The target is an RES domain-containing protein from Pseudomonas, possibly just one domain of it.

Target sequence: MIHVNDVKAILENNPEVFRYQPEGTAFIRAQDSEHDAEPRFYNKKSDSRFGSPDLPVGVLYLGFSDTVAVAEVFQPPGDDTPVAYAKLEQSSLHQLVAVRELKLIDLPMLANLMGLKLRDVVRAKGQGSEGYDPTRALSKACMECGLGVDGLLYTSSVYSPAGTLEGCNAALFDERGEQVKPVSHKPLLKERLSNGKTAVKHLQDLGVSLE

Starting binder sequence: DDLDDLLRLASGTDDPFEFFAITLTIFIALLPSISPIDADLFEDFFEDFQNRGDPDDPESLRRYQRFFQNLYRYIRQ

Co-folded model of the target and the binder:
């Protein structure tokens, strides 16, 4: 059982776990173009990776790169179901920037200090008991620890080139004042990604099937 | 228009060789009038079909027929 006081003690004794992102740090979010006017969606649904039915606080998911943001959104969970081409056509890439310094917890480092397997924290399955999930329990403890935490920094399970933030994401907790502001957006299919590929080529290279 | 008729024939065939020939004909006809990134989207389709298409699986052909139909309509808008 993950308890908030145990997480708080670890964080207080290991300040290197905090990854501070300066004002102006860039983030990318891929989403349906119907939301182009406001890309900052703090998701409260109980089935999001770091959300919980017990938490009133929404979570905004951002990539540190366009390549990771696209990979995270369009890789279907656990199957070979094709992604509809129309879904890509209806999508925009948004650039957002930190409006102040953001205090993020390095989730892999925290998991290691707690003796948890990283795959169980980043890709954790639900437990046999109702509502318990190590990933969500850890997130809840980070939200509630009272240390001014803005969110989590974690590696992508679907696109993580070694040694850089390109394969990393931020999960920002709501209820902390303004954290990011939208800067610009563009249709996903109208320009190449930062790696020189179309979004289609990028996804196909990751094994995604389109239709 | 003539390309829309070719799309209909491509979408209705059970022969992956005929599908490839017709879709390539459509791409070549469009090539002078489309942007470089739109041409890349067609090339992405053909690369995937050639690398992952299964000529012995009718479900594979139907997936690529849907893919091309959607790509074509995106480009022609």
């Amino acid at each position: 059982m993950i308890h908030v006081n145990d997480v708080k003690a670890i964080l207080e004794n290991n300040p290197e776990v905090f990854r501070y992102q300066p004002e102006g740090t860039a983030f990318i979010r891929a989403q349906d173009s119907e939301h182009d006017a406001e890309p900052r969606f703090y998701n409260k649904k109980s089935d999001s990776r770091f959300g919980s039915p017990d938490l009133p606080v929404g979570v905004l998911y951002l990539g540190f790169s366009d390549t990771v943001a696209v990979a995270e959104v369009f890789q279907p969970p656990g199957d070979d179901t094709p992604v509809a081409y129309a879904k890509l056509e209806q999508s925009s890439l948004h650039q957002l920037v930190a409006v102040r310094e953001l205090k993020l917890i390095d989730l892999p480092m925290l998991a290691n200090l707690m003796g948890l397997k990283l795959r169980d924290v980043v890709r954790a399955k639900g437990q046999g008991s109702e509502g318990y999930d190590p990933t969500r329990a850890l997130s809840k403890a980070c939200m509630e620890c009272g240390l001014g935490v803005d969110g989590l920094l974690y590696t992508s399970s679907v696109y993580s080139p070694a040694g850089t933030l390109e394969g990393c994401n931020a999960a920002l907790f709501d209820e902390r004042g303004e954290q990011v502001k939208p800067v610009s957006h563009k249709p996903l299919l109208k320009e190449r990604l930062s790696n020189g590929k179309t979004a289609v080529k990028h996804l196909q290279d990751l094994g995604v099937s389109l239709e | 228009d003539d390309l829309d008729d070719l799309l209909r024939l491509a979408s209705g065939t059970d022969d992956p060789f005929e599908f490839f020939a017709i879709t390539l004909t459509i791409f070549i006809a469009l090539l002078p009038s489309i942007s470089p990134i739109d041409a890349d989207l067609f090339e992405d389709f053909f690369e995937d079909f050639q690398n992952r298409g299964d000529p012995d699986d009718p479900e594979s052909l139907r997936r690529y027929q849907r893919f091309f139909q959607n790509l074509y309509r995106y480009i022609r808008q």

All structures and binding effects described here were computed, not measured.

## Trial 1: R66Y and L71F

Both mutations lay in binder helix 4, where R66 formed a salt bridge with target E211 and L71 grazed target Y85. The pair badly underperformed the starting design in silico, which remained the parent. No reliable binding pose emerged. Tyrosine cannot replace arginine's charge, and phenylalanine may have been too bulky.

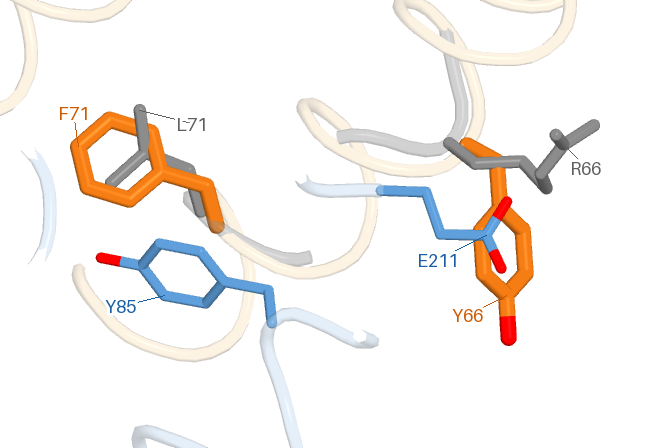
R66Y and L71F overlaid on the parent's pose near Y85 and E211, with old side chains gray, new ones orange and target residues blue. Only one of the repeated predictions is pictured each time, with dashes for its possible hydrogen bonds; the text goes by what most predictions agree on, which may be fewer bonds.

## Trial 2: L41M and E47Q

In binder helix 3, L41 rested against target T198 and V200, while E47 paired with target K201. Predicted affinity fell sharply, and the binder could not be placed with confidence. Neutralizing the glutamate or making the leucine more flexible could each have contributed.

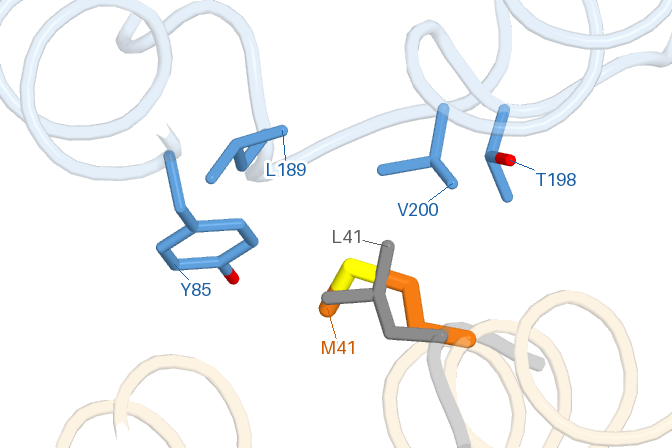
L41M near target Y85, L189, T198 and V200.

## Trial 3: P36F and D44N

Binder P36 only brushed target R192. Binder D44 hydrogen-bonded to target T198, lay against V200 and K201, and made a backbone hydrogen bond with Q204. The mutations were predicted to be very harmful, leaving no dependable pose. Asparagine nearly matches aspartate in shape, so charge may matter here, though P36F could also be responsible.

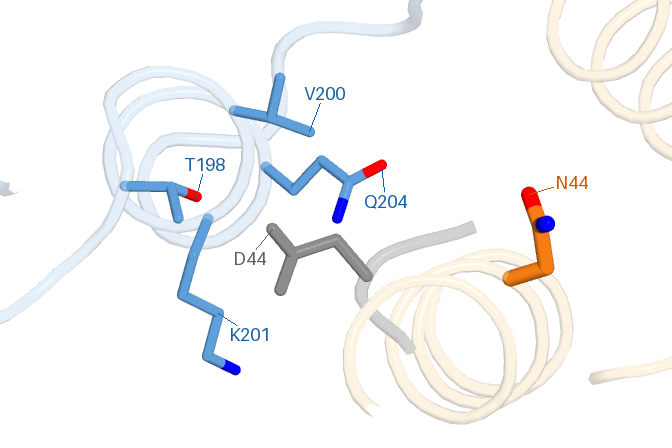
D44N overlaid on the parent's pose beside target T198, V200, K201 and Q204.

## Trial 4: D40S and N70F

Binder D40 formed a salt bridge with target R192; binder N70 touched target Y85 and hydrogen-bonded to the E211 backbone. The variant underperformed by a wide margin in silico. S40 kept only a hydrogen bond to R192, and F70 met Y85 and A86 but lost the backbone bond. Binder D44 also lost its V200 contact and Q204 bond. The added nonpolar contact apparently could not offset these losses.

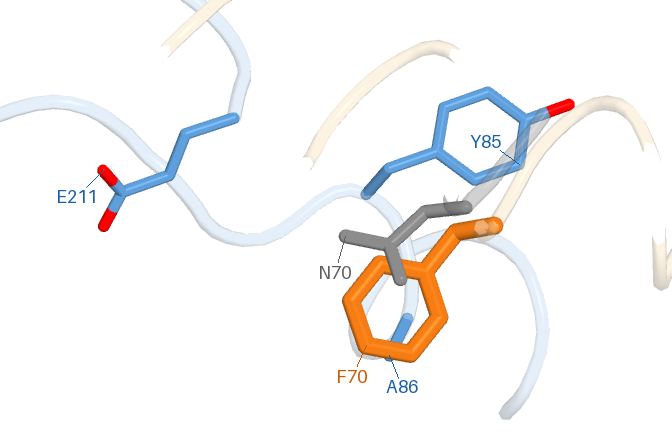
N70F near target Y85, A86 and E211.

## Trial 5: D48E and N70D

The parent's D48 leaned on target Q204, and its N70 bonded to the target E211 backbone. Predicted affinity dropped steeply, with no trustworthy pose. Aspartate lacks asparagine's hydrogen-bond donor and might be repelled by E211, although the longer acid at 48 is also a suspect.

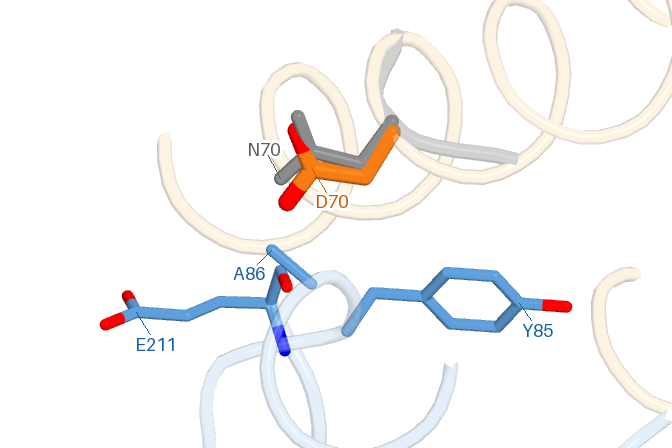
N70D overlaid on the parent's pose near target Y85, A86 and E211.

## Trial 6: E47D and Y74R

Binder E47 paired with target K201, while binder Y74 covered target Y85, E89 and L189 and hydrogen-bonded to K190. This combination was predicted to be highly harmful, and its placement was uncertain. The shorter acid may not reach K201, and arginine is probably a poor substitute for a ring.

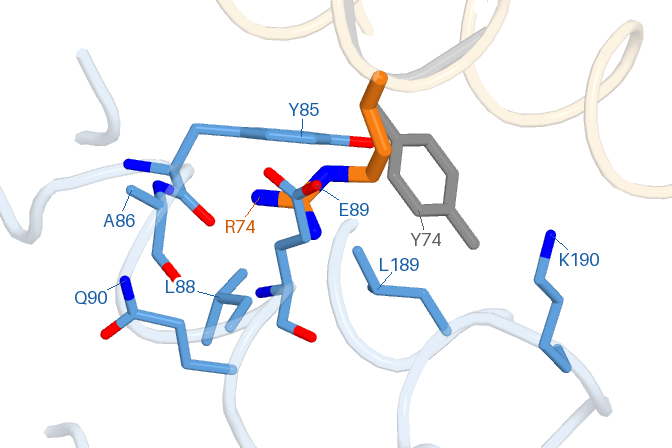
Y74R overlaid on the parent's pose near target Y85, E89, L189 and K190.

## Trial 7: R63K and Y74M

In helix 4, binder R63 touched target P82 and S209 and hydrogen-bonded to the L210 backbone; binder Y74 lay against target Y85, E89 and L189. In silico, the variant greatly underperformed and found no convincing pose. Keeping positive charge at 63 and hydrophobicity at 74 was insufficient, suggesting that shape matters at one or both.

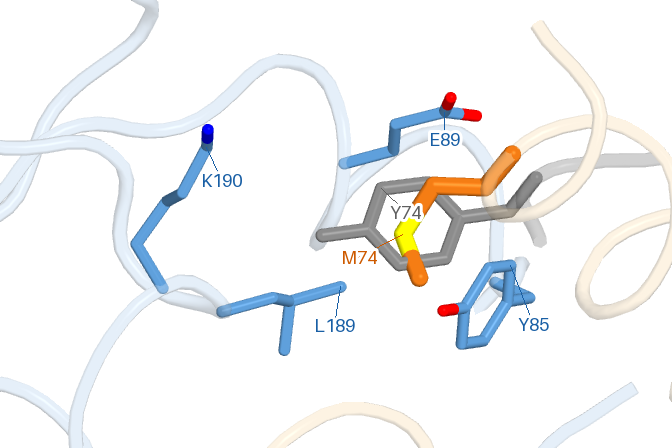
Y74M beside target Y85, E89, L189 and K190.

## Trial 8: D44L and Y74K

These mutations replaced binder D44, bonded to target T198 and Q204, and binder Y74, bonded to target K190. A large fall in predicted affinity followed, without a credible pose. Leucine's side chain cannot hydrogen-bond, and the new lysine may have been unwelcome near K190.

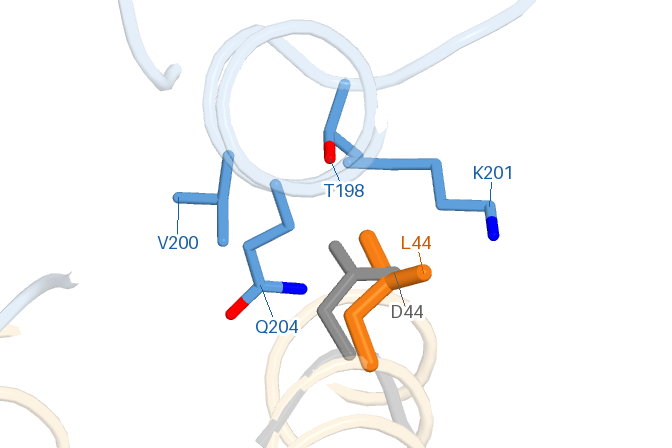
D44L overlaid on the parent's pose near target T198, V200, K201 and Q204.

## Trial 9: D44Y and R63V

Binder D44 sat against target T198, V200 and K201, and binder R63 reached the target L210 backbone. Replacing them was predicted to do severe harm, and the docking was unresolved. Tyrosine may crowd the aspartate's site, while valine lacks arginine's reach and donors.

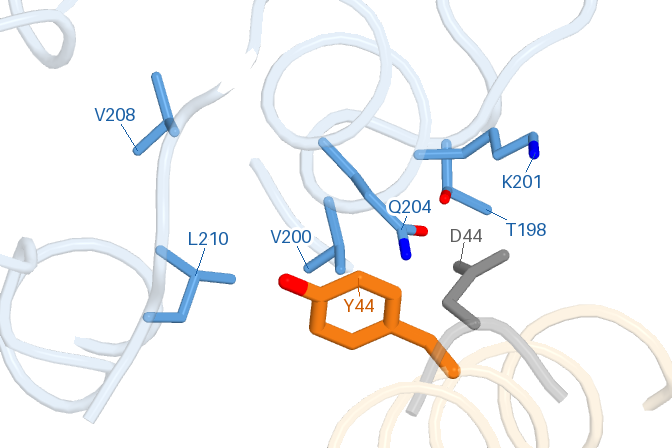
D44Y near target T198, V200, K201 and Q204.

## Trial 10: R52W and Q77H

R52, in binder helix 3, hydrogen-bonded to the backbone of target G207 and V208. The binder's terminal Q77 scarcely met target E89. The variant heavily underperformed in silico and lacked a reliable pose. Tryptophan probably cannot reproduce arginine's multiple bonds to this loop, though Q77H was not tested alone.

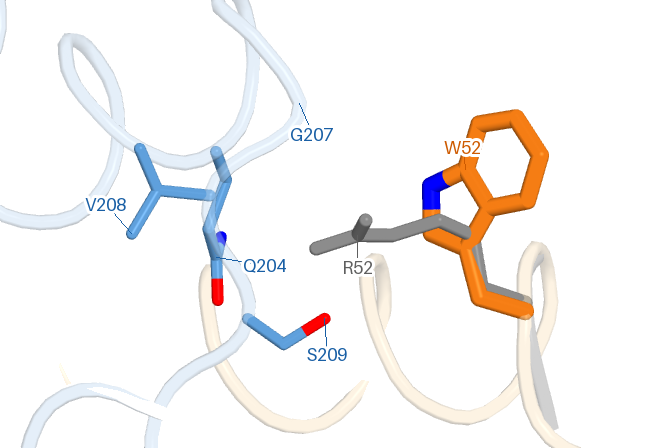
R52W overlaid on the parent's pose near target Q204, G207, V208 and S209.

## Trial 11: R63Y and F67W

Binder R63 bonded to the target L210 backbone, and binder F67 nestled against target Y85, L210 and E211. Predicted affinity plunged, and no pose was dependable. Losing the arginine, or forcing a double ring into the phenylalanine's space, could explain it.

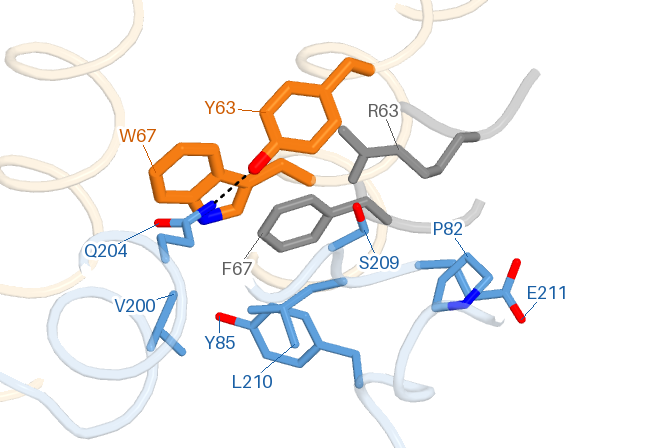
F67W and R63Y near target P82, Y85, S209, L210 and E211.

## Trial 12: L71S and Y74F

Binder L71 lightly touched target Y85, and binder Y74 hydrogen-bonded to target K190. The pair was predicted to be harmful, though less so than the preceding ones. S71 contacted Y85, and F74 lay against Y85, E89, L189 and K190 without the hydrogen bond. The ring seemed to preserve the fit; the cost may have come from the missing hydroxyl or from serine's weaker helix preference.

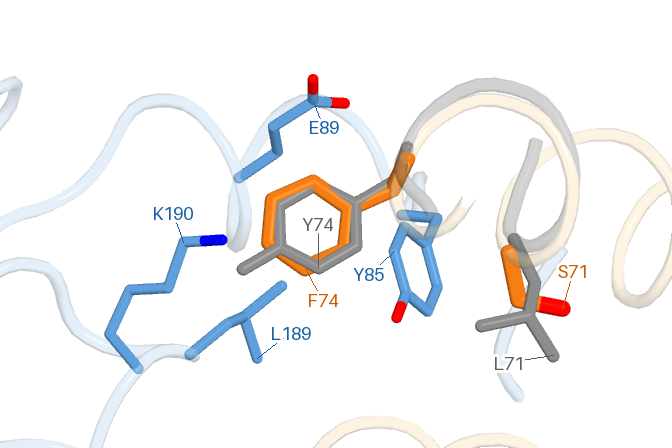
Y74F and L71S beside target Y85, E89, L189 and K190.

## Trial 13: L41I and D48P

In helix 3, binder L41 contacted target T198 and V200, and binder D48 contacted target Q204. The result was a steep decline in predicted affinity and an uncertain pose. Proline likely disrupted the helix, so isoleucine's own effect remained unclear.

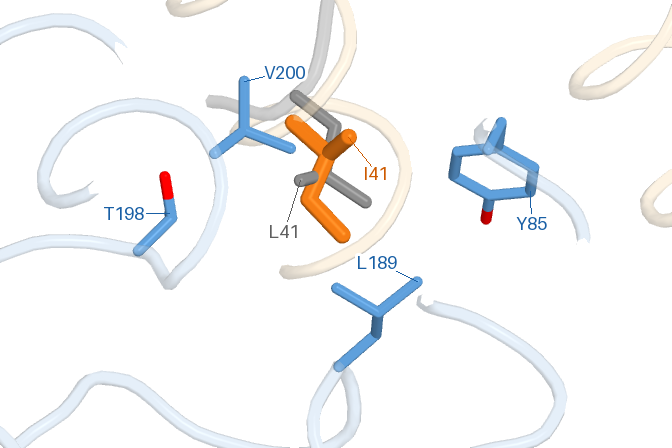
L41I near target Y85, L189, T198 and V200.

## Trial 14: D48E and R66E

Binder D48 lay against target Q204, while binder R66 paired with target E211. The variant drastically underperformed in silico and could not be reliably docked. Reversing the charge opposite E211 plausibly created repulsion, but D48E, shared with trial 5, may also have been costly.

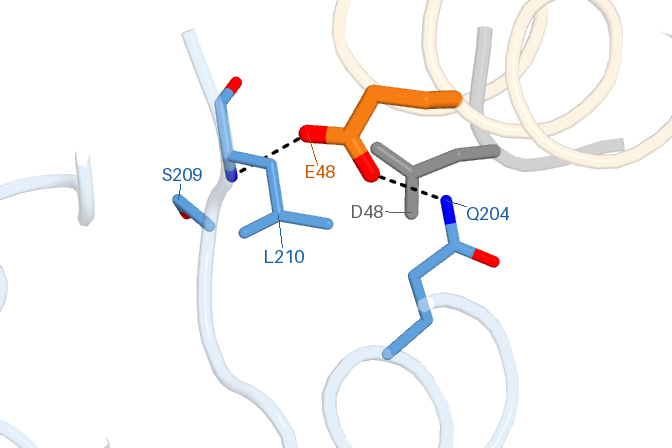
D48E near target Q204, S209 and L210.

## Trial 15: F67Y and N70H

Binder F67 and N70 both touched target Y85 from helix 4; F67 also met L210 and E211, and N70 bonded to the E211 backbone. Predicted affinity rose, and this variant became the parent. Y67 retained the ring contacts and added a hydrogen bond to target Q204. H70 preserved both of asparagine's interactions, and binder I37 gained contact with target T198. Adding a bond while keeping the existing ones probably helped, though neither mutation was isolated.

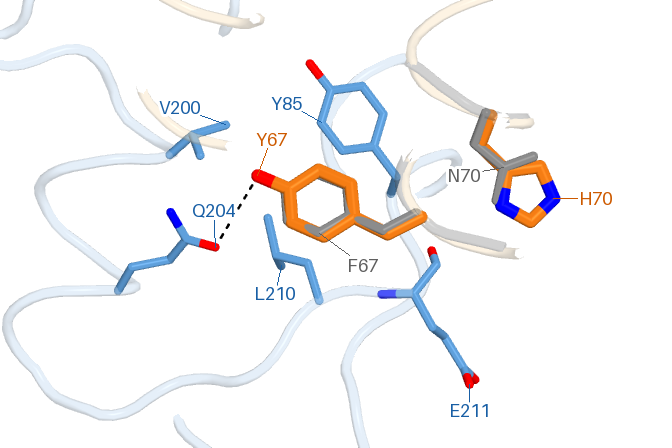
F67Y and N70H near target Y85, V200, Q204, L210 and E211.

## Trial 16: I37Y and L71F

In the new parent, I37 of helix 3 lay along target K190, E191, R192 and T198, and L71 rested on target Y85. The mutations were predicted to be strongly harmful, with no convincing pose. Either ring may have been too large; L71F had also accompanied the lost pose in trial 1.

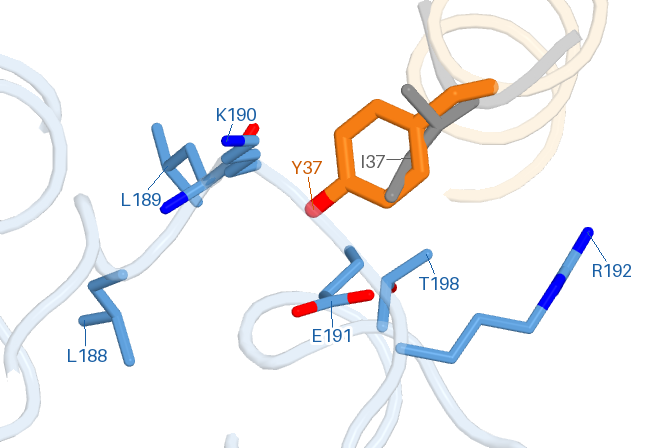
I37Y near target L189, K190, E191, R192 and T198.

## Trial 17: T13S and E43F

Neither binder T13, in a loop, nor binder E43, in helix 3, touched the target consistently. The variant outperformed the parent in silico and replaced it. The new residues made no lasting target contact either. Elsewhere, binder D38 gained a salt bridge with target K190, while binder Y74 traded its K190 hydrogen bond for packing and lost contact with target Y85. The effect was presumably indirect, and the contacts do not reveal its cause.

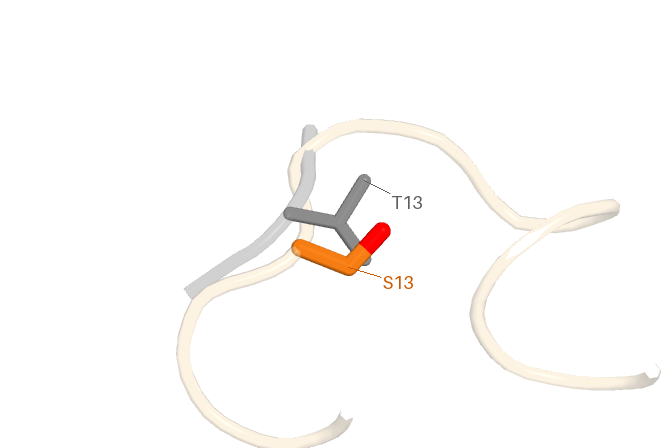
T13S, with no target residue close enough to be drawn.

## Trial 18: R52W and Y74H

Binder R52 now bonded to target S209 as well as the G207 and V208 backbone, and binder Y74 touched target E89, L189 and K190. Predicted affinity fell, so the parent was kept. W52 had no persistent target contact, while H74 met Y85, E89 and L189 and hydrogen-bonded to E89. Three other interactions disappeared: binder D38 with target K190, binder L41 with target L189, and binder D44's backbone bond with target Q204. One new bond apparently could not repay these losses and the arginine's.

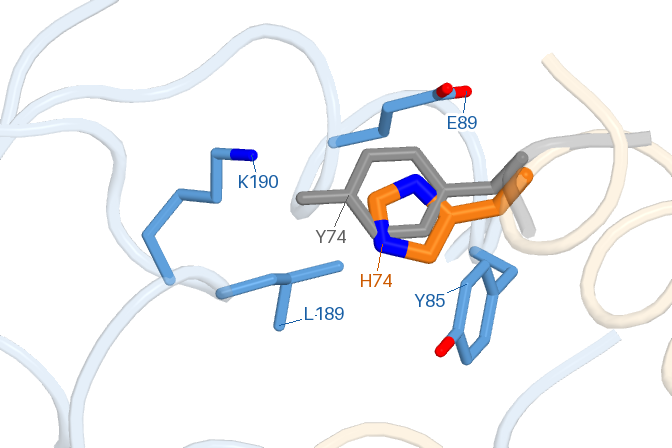
Y74H beside target Y85, E89, L189 and K190.

## The best design and what the target favors

The best design came from trial 17 and carried T13S, E43F, F67Y and N70H. It far outperformed the start in silico, with a confidently predicted interface.

Final binder sequence: DDLDDLLRLASGSDDPFEFFAITLTIFIALLPSISPIDADLFFDFFEDFQNRGDPDDPESLRRYQRYFQHLYRYIRQ

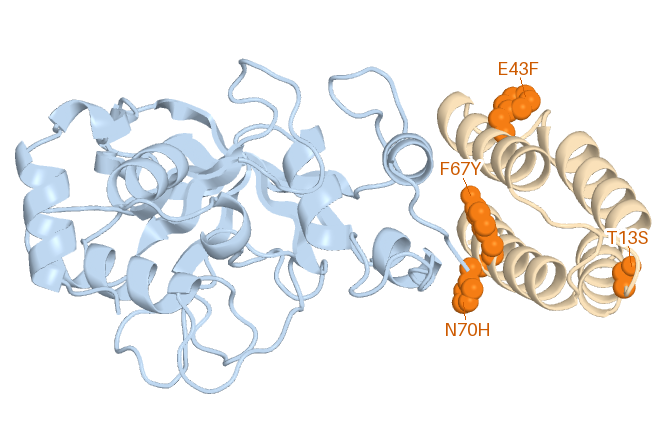
The final complex, with the target pale blue, the binder pale orange and side chains differing from the start as orange spheres.

Because mutations came in pairs, preferences at single positions are inferences. On binder helix 3, the predictions favor acids at 38, 40 and 47, facing target K190, R192 and K201. They also favor aliphatic I37 along target K190 to R192, L41 against target L189, T198 and V200, and aspartates at 44 and 48 near target Q204, with D44 also bonding to T198.

Binder arginines at 52, 63 and 66 suit the target's terminal stretch from G207 to E211, supplying backbone hydrogen bonds and a salt bridge. Around target Y85, the predictions favor binder Y67, whose hydroxyl can reach target Q204, together with H70 and L71. H70 lacked its E211 backbone bond in the final model, so that bond may be dispensable. Binder position 74, against target E89, L189 and K190, appears to need a ring, preferably tyrosine: variants with other rings kept a pose, whereas those without one did not.

The predictions argue against removing these charges, placing acids near target E211, putting proline within helix 3, or introducing bulkier rings at binder positions 37, 44, 52, 67 and 71. Even conservative swaps often accompanied large predicted losses, so the favored approach is to preserve the existing fit while adding polar contacts within reach.